# Reshaping a minibinder for Imm1

A methionine on an exposed strand marks the binding site on Imm1, an immunity protein from Sphingomonas. The starting design, a 69-residue minibinder, lays its third strand alongside that strand and rests its helix against the methionine.

Target sequence: MTGRSLEDCLQAIGQAIADVIDGDPDGAFLYAEVEPDMVYEALFLDRNGSVEYIDTSDVLSKALFDAWSASEPGKVWSTLSYAIVGSAFDASFQYPDEISDDEGPEDRRRRVLKARYGDKPIKYPPPPSDAMEV

Starting binder: PARLRILEQVPYDEDRLYYAKVFAEPEPGETLREVLAEVKEALGLPPDVLLEVKESGDGYVVEVEHYRR

The two are predicted to dock like this:
């Protein structure tokens, strides 16, 4: 149903990333996995030797699902690594036959982050304050 | 099982999508897939409902928008 090209969807992802970052989005890196029943995303910003996890928005989550949905049959990706470099972006995909059934998204993300950031510490926000436990 | 905390919930009504936002703290060794199944079970959701998952500290923020009858 969507008539959007993958390139249009990738540009929308970049805009959604820029919209959640205060200041220059250069150095932002998004790791995402999409399945019919899951959109998993993690956004990081590298500034001056420090890497910070950035809270994302519903707009970014929808842009990820739109990009996944825009893929042609037979070219549906499983993971997306999306880096903002200056005013452009680099996007790379892994497809279902390129990932291991023995590994979950959290393990793949950890490996990708290690490859990209090495030993740089990553600052995560504190957990949400207590609310109602189920 | 993971510890689940409801951060936000808009109750189902006859004409609306159900919305929830849950923070899930996994037990050591739990996979993301196990945590998401627990969230769906706790909220009474079908197994194929779309979940949006983001990391937050030592756990996950899981959001869902679902229409129920």
């Amino acid at each position: 149903m969507t008539g959007r090209s993958l390139e249009d969807c990738l540009q929308a992802i970049g805009q959604a990333i820029a919209d959640v970052i205060d200041g220059d989005p250069d150095g932002a890196f998004l790791y995402a996995e999409v399945e019919p029943d899951m959109v998993y995303e993690a956004l990081f910003l590298d500034r001056n030797g420090s890497v910070e996890y950035i809270d994302t928005s519903d707009v970014l989550s929808k842009a990820l699902f739109d990009a996944w949905s825009a893929s042609e049959p037979g070219k549906v990706w499983s993971t997306l690594s999306y880096a903002i470099v200056g005013s452009a972006f680099d996007a790379s995909f892994q497809y279902p036959d390129e990932i291991s059934d023995d590994e979950g998204p959290e393990d793949r993300r950890r490996r990708v982050l290690k490859a990209r950031y090495g030993d740089k510490p990553i600052k995560y926000p504190p957990p949400p304050s207590d609310a109602m436990e189920v | 099982p993971a510890r689940l905390r409801i951060l936000e919930q808009v109750p189902y009504d006859e004409d609306r999508l159900y919305y929830a936002k849950v923070f899930a703290e996994p037990e050591p060794g739990e996979t993301l897939r196990e945590v998401l199944a627990e969230v769906k079970e706790a909220l009474g959701l079908p197994p194929d409902v779309l979940l949006e998952v983001k990391e937050s500290g030592d756990g996950y923020v899981v959001e869902v928008e679902h229409y129920r009858r």

Every structure and every shift in binding here is a computational prediction, unconfirmed by measurement. Each mutant is made from and compared with the parent sequence, the best design so far. Changed residues are always the binder's, and the partners they touch are the target's.

## 1. L51N and Y60K

L51 pairs its backbone with target D37 and V39, while Y60 grazes Y40 and E106. What is the call on L51N with Y60K: keep, cut, or indifferent?

Prediction: Cut; modelled binding worsens sharply. No reliable pose emerges, so neither change can be singled out.

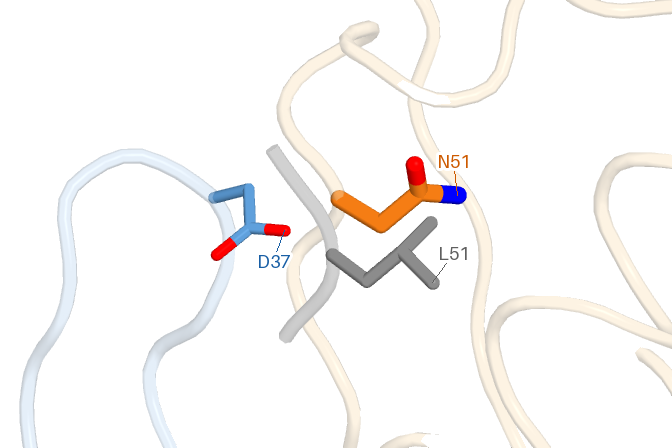
L51N laid onto the parent's pose near target D37, with the old side chain gray, the new one orange and the target blue. Each close-up shows one of several predicted models, with close polar atoms joined by dashes; some don't hold up in repeat predictions, and the text doesn't count them.

## 2. L32Y and V53I

Helix residue L32 touches target Y40, P105 and E106; V53 pairs with V39 and E41 and leans on Y40. Do L32Y and V53I make a better binder?

Prediction: No, a worse one. Both new side chains reach M38, but Y32 gives up Y40 and E106, perhaps because its ring fits poorly there.

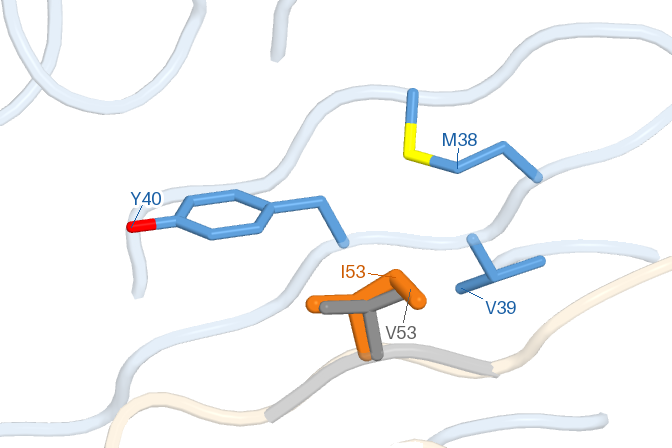
V53I with target M38, V39 and Y40.

## 3. I6K and L50H

I6 pairs with target M132 and touches V134; loop residue L50 nestles against D37, M38 and F65. Is I6K with L50H expected to enhance or reduce affinity?

Prediction: Expected to reduce it greatly. The complex cannot be modelled confidently, possibly because polar groups replace nonpolar contacts.

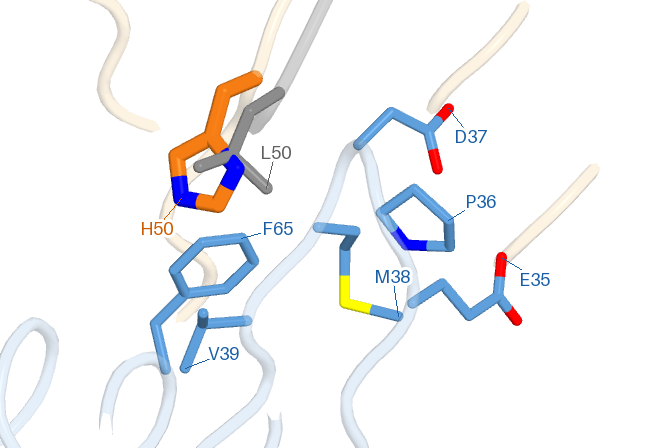
L50H with target D37, M38 and F65.

## 4. R3A and L50N

R3, on the first strand, only brushes target E133, while L50 sits against D37, M38 and F65. Keep, cut, or indifferent on R3A with L50N?

Prediction: Cut; computed binding is far worse. No dependable pose forms. Since R3 touches so little, a polar asparagine facing M38 and F65 is the likelier cause.

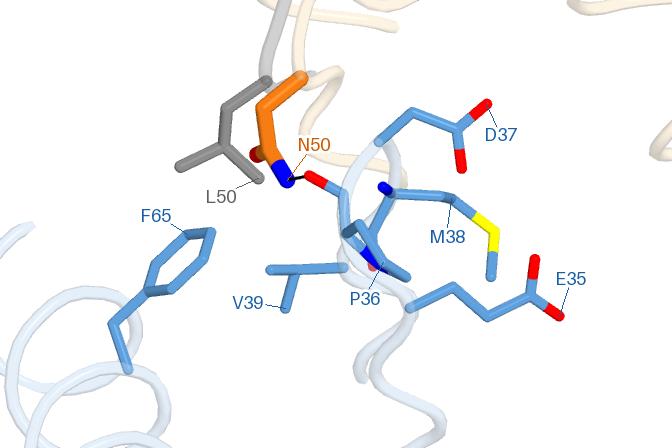
L50N with target D37, M38 and F65.

## 5. K54R and E55Q

On the third strand, K54 touches target E41 and T56 and forms a salt bridge with D58. E55 hydrogen-bonds to Y40 and Y53 and bridges to R109. Do K54R and E55Q improve the binder?

Prediction: No, they make it worse. R54 retains only E41; Q55 keeps the hydrogen bonds. The combined loss of salt bridges may outweigh binder Y60's new contacts with Y40 and R109.

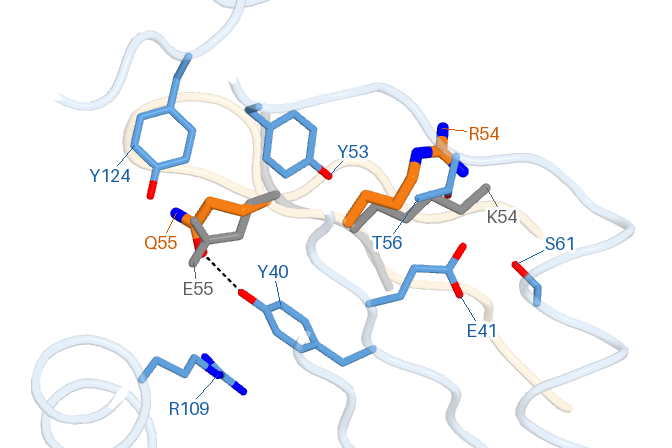
E55Q and K54R with target Y40, E41, Y53 and R109.

## 6. R33I and E63H

Helix residue R33 forms a salt bridge with target E35, and E63 lies near the like-charged D58. Should R33I with E63H raise or lower affinity?

Prediction: Expected to lower it greatly. H63 hydrogen-bonds to D58, but I33 holds nothing steadily and binder L32 slips off Y40 and P105. Loosening the helix plausibly costs more than H63 returns.

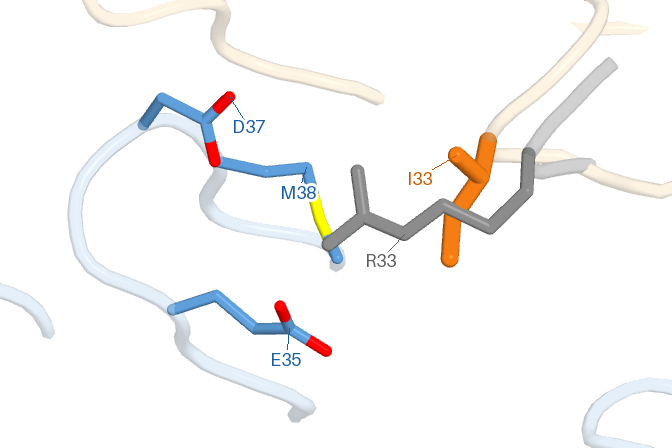
R33I with target E35, D37 and M38.

## 7. R33H and E52G

R33 pairs with target E35, while strand residue E52 touches S61 close to the acidic D58. What is the call on R33H with E52G?

Prediction: Indifferent; modelled binding is about flat, and the parent sequence stays. H33 hydrogen-bonds to E35, perhaps standing in for arginine. G52 loses S61, but shedding the repulsion may compensate.

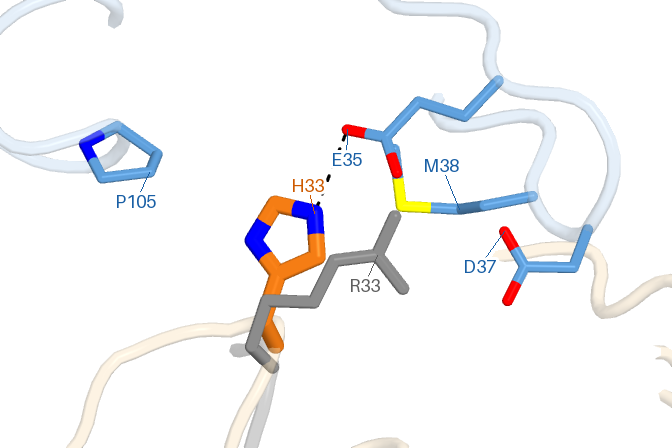
R33H with target E35, D37 and M38.

## 8. V49I and L50I

In the loop, V49 skims target D37 and L50 lies against D37, M38 and F65. Do V49I and L50I make a better binder?

Prediction: No, a far worse one, with no trustworthy pose. Both changes stay nonpolar, suggesting that shape matters: isoleucine branches closer to the backbone than leucine.

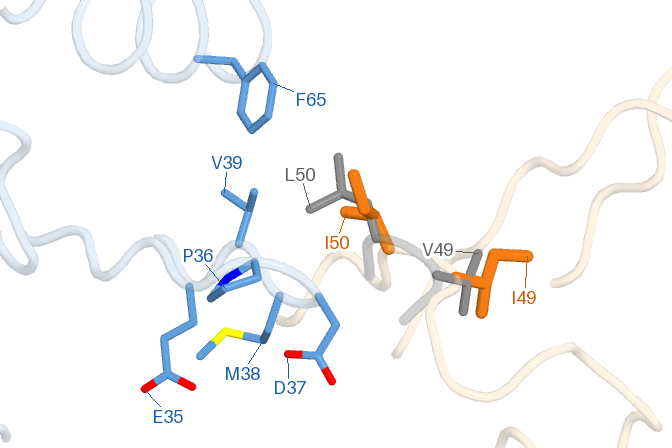
L50I and V49I with target D37, M38 and F65.

## 9. I6V and E55Q

I6 contacts target M132 and V134, and E55 engages Y40, Y53 and R109. Is I6V with E55Q expected to enhance or reduce affinity?

Prediction: Expected to do neither, so the parent sequence stands. V6 preserves its contacts. Q55 loses the salt bridge but rests against R109 and Y124, hinting that this position can do without a charge.

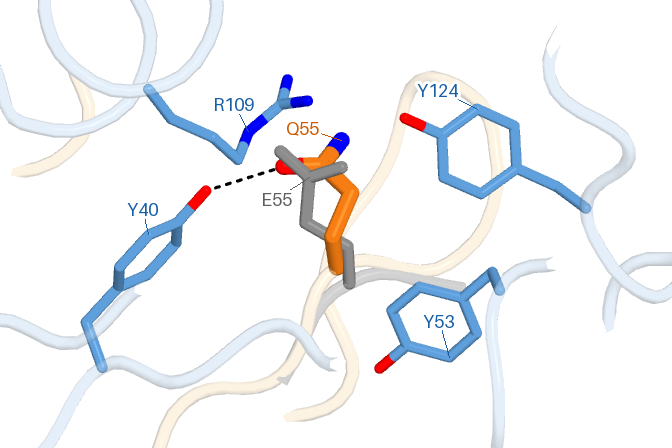
E55Q with target Y40, Y53, R109 and Y124.

## 10. V49E and L51I

V49 hardly reaches target D37, while L51's backbone pairs with D37 and V39. Keep, cut, or indifferent on V49E with L51I?

Prediction: Cut; computed binding worsens. Both positions retain their contacts, leaving the loss unexplained, though an added acid near D37 may be unwelcome.

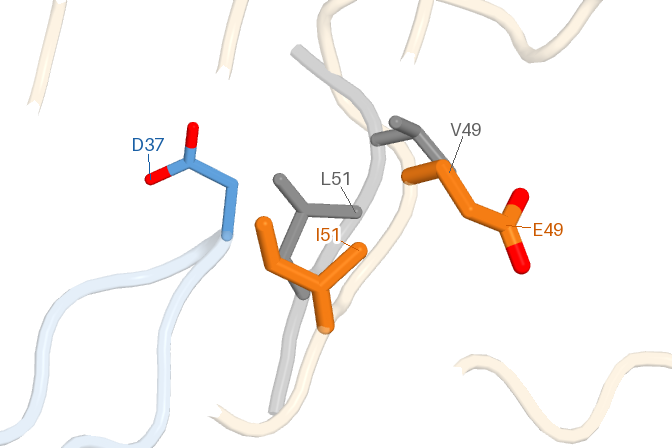
L51I and V49E with target D37.

## 11. E52L and E55P

E52 touches target S61 near the like-charged D58, and E55 makes polar contacts with Y40, Y53 and R109. Do E52L and E55P make a better binder?

Prediction: Yes, a far better one, which becomes the parent sequence. L52 lies against V39 and S61, while P55 fits among Y40, A42, Y53 and R109. Binder K54 gains a salt bridge to D55, although binder E65 now approaches D58. Trading acids for nonpolar packing probably suits this acidic surface, but the credit cannot be divided.

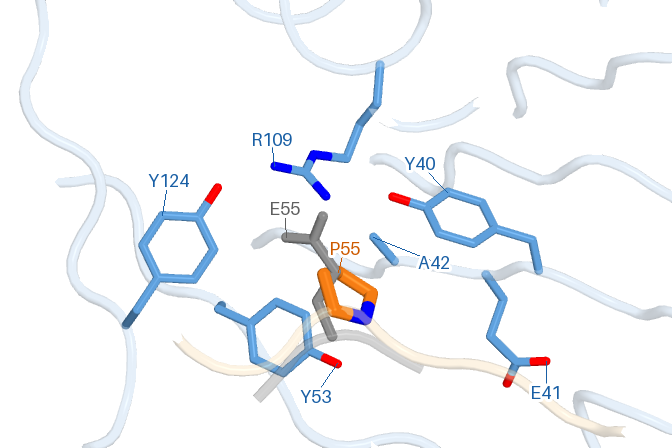
E55P with target Y40, A42, Y53 and R109.

## 12. K40L and E65V

Helix residue K40 forms a salt bridge with target D37; E65, on the fourth strand, bridges to K62 near D58. Should K40L with E65V raise or lower affinity?

Prediction: Expected to lower it. Neither replacement makes a lasting contact, and binder K54 loses its bridge to D55. Lost charge pairing is the likely cost.

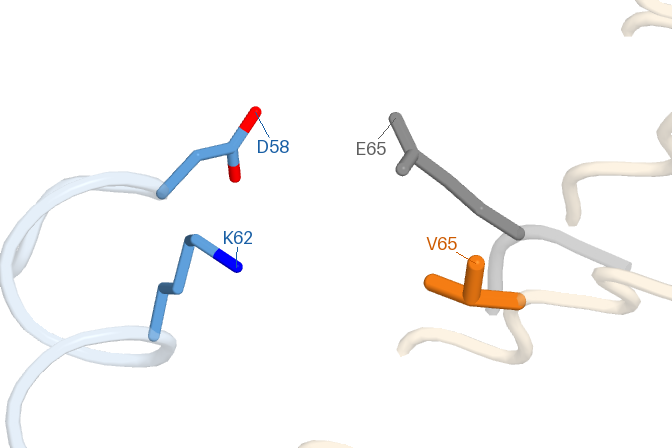
E65V with target D58 and K62.

## 13. I6V and R16D

I6 contacts target M132 and V134, while loop residue R16 has no regular partner. What is the call on I6V with R16D?

Prediction: Keep; modelled binding improves, and both changes join the parent sequence. Neither V6 nor D16 touches the target steadily, so the contacts do not explain the gain.

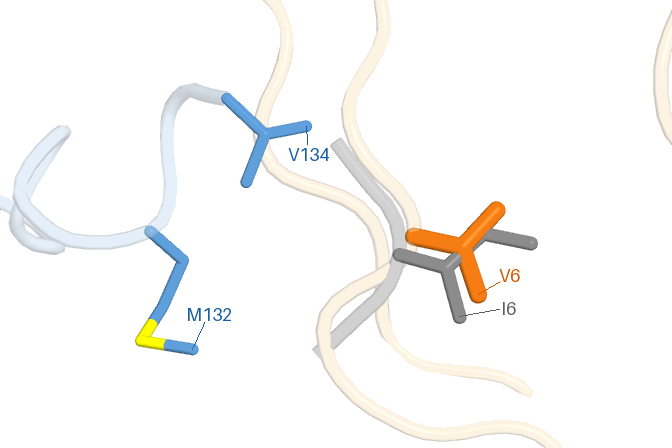
I6V with target M132 and V134.

## 14. L52F and K54R

L52 rests on target V39 and S61; K54 bridges to D55 and hydrogen-bonds to T56. Do L52F and K54R improve the binder?

Prediction: No, it is much the same, and neither is kept. F52 covers the same partners, suggesting room for a ring. R54 keeps D55 and exchanges T56 for E41.

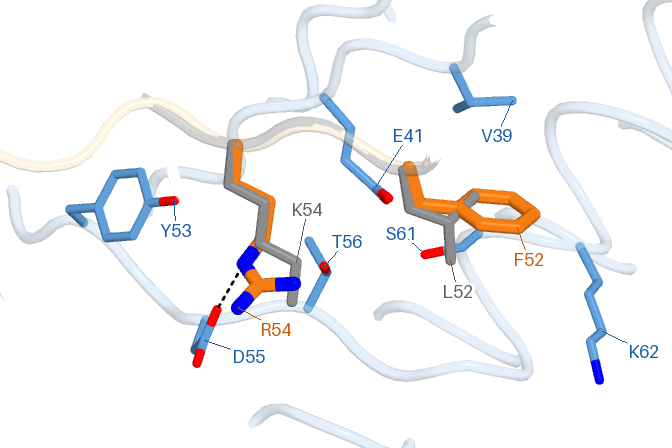
K54R and L52F with target V39, E41, D55 and S61.

## 15. L50Y and Y60E

L50 touches target D37, M38 and F65, and Y60, on the fourth strand, now hydrogen-bonds to E106. Is L50Y with Y60E expected to enhance or reduce affinity?

Prediction: Expected to reduce it greatly. The binder shifts, Y50 trades F65 for P36 and V39, and E60 loses E106. Excess bulk in the loop and repulsion from E106 could both contribute.

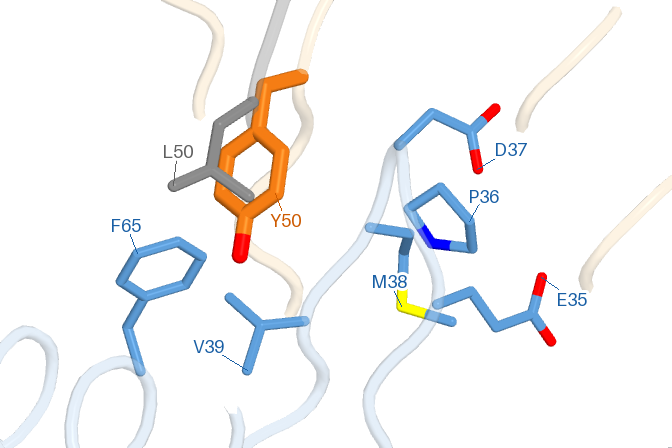
L50Y with target P36, D37, M38, V39 and F65.

## 16. L7K and K40W

First-strand L7 leans on target P128, and K40 pairs with D37. Keep, cut, or indifferent on L7K with K40W?

Prediction: Cut; computed binding is far worse. K7 gains a salt bridge to D130, but W40 finds no stable partner, the pose moves and binder P55 leaves R109. Losing the D37 bridge may help unseat the binder.

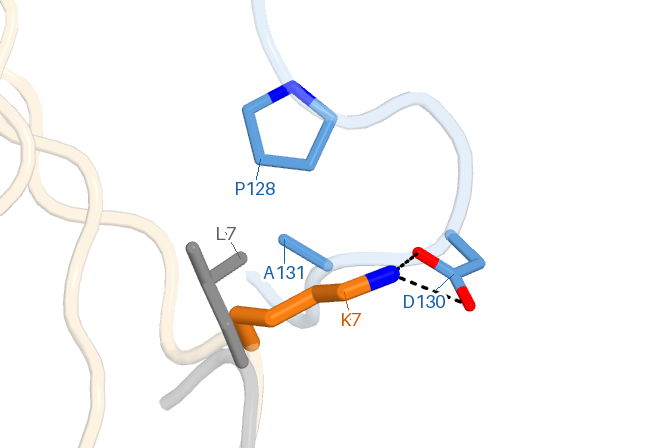
L7K with target P128, D130 and A131.

## 17. L50R and Y60I

L50 sits against target D37, M38 and F65, while Y60 holds E106. Do L50R and Y60I make a better binder?

Prediction: No, a much worse one. R50 keeps D37 and F65 but loses M38, and I60 touches P105 instead of E106. Poorer loop packing and the missing hydrogen bond are both plausible causes.

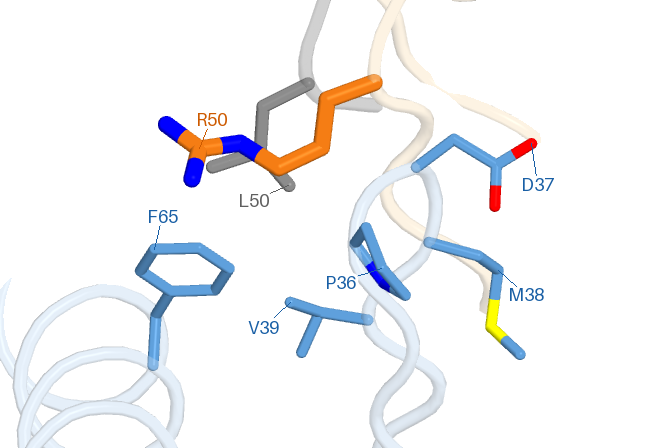
L50R with target D37, M38 and F65.

## 18. K40H and K54H

K40 bridges to target D37, and K54 engages D55 and T56. Should K40H with K54H raise or lower affinity?

Prediction: Expected to lower it greatly. H40 loses steady contact, and H54 reaches E41 and T56 but not D55. Although binder R33 picks up D37, short, mostly neutral histidines seem poor substitutes for these lysines.

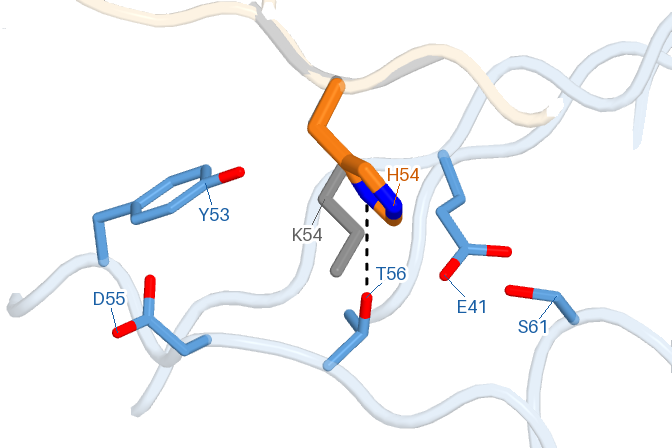
K54H with target E41, D55 and T56.

## 19. L52Y and K54R

L52 touches target V39 and S61, while K54 holds D55 and T56. What is the call on L52Y with K54R?

Prediction: Indifferent; modelled binding is about flat, and the parent sequence stays. Y52 keeps the same partners and R54 retains the D55 bridge, which may be enough without T56.

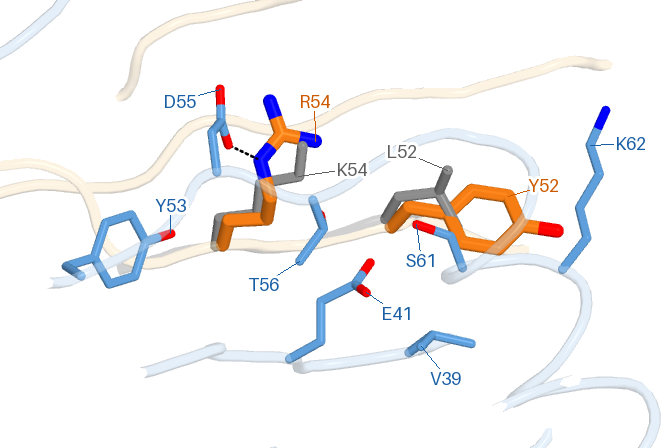
K54R and L52Y with target V39, D55, T56 and S61.

## What does Imm1 want from a binder?

The best design is mutant 13, carrying I6V, R16D, E52L and E55P. It has a confidently modelled interface and is predicted to bind far better than the start.

Final binder: PARLRVLEQVPYDEDDLYYAKVFAEPEPGETLREVLAEVKEALGLPPDVLLLVKPSGDGYVVEVEHYRR

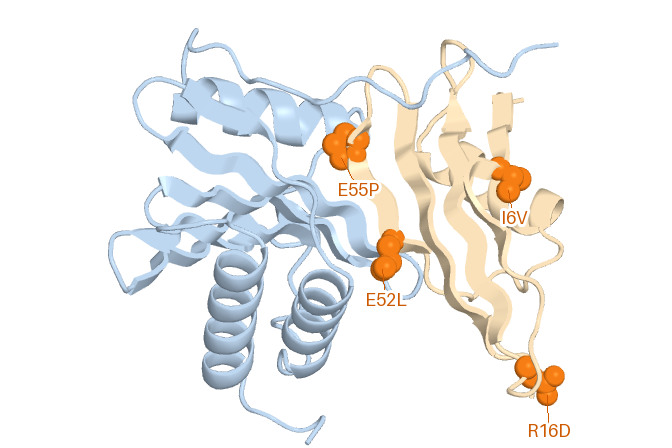
The final complex, with the target pale blue, the binder pale orange and side chains that differ from the start as orange spheres.

The predictions favor a binder strand whose positions 51 and 53 pair with the backbone of target D37, V39 and E41. Beside it, they favor leucine at 50 against M38 and F65. Every mutant replacing that leucine fares far worse, though each carries a second change. Leucine at 52 and proline at 55 together give the largest predicted gain, and aromatic rings appear tolerated at 52.

Around this core, the favored design packs binder L32 and L36 against target M38 and meets the target's acids with complementary side chains: arginine or histidine at 33 for E35, lysine at 40 for D37, lysine or arginine at 54 for D55, and tyrosine at 60 for E106. The predictions argue against stripping away those partners, adding acids beside the target's own, or reshaping the side chain at 50.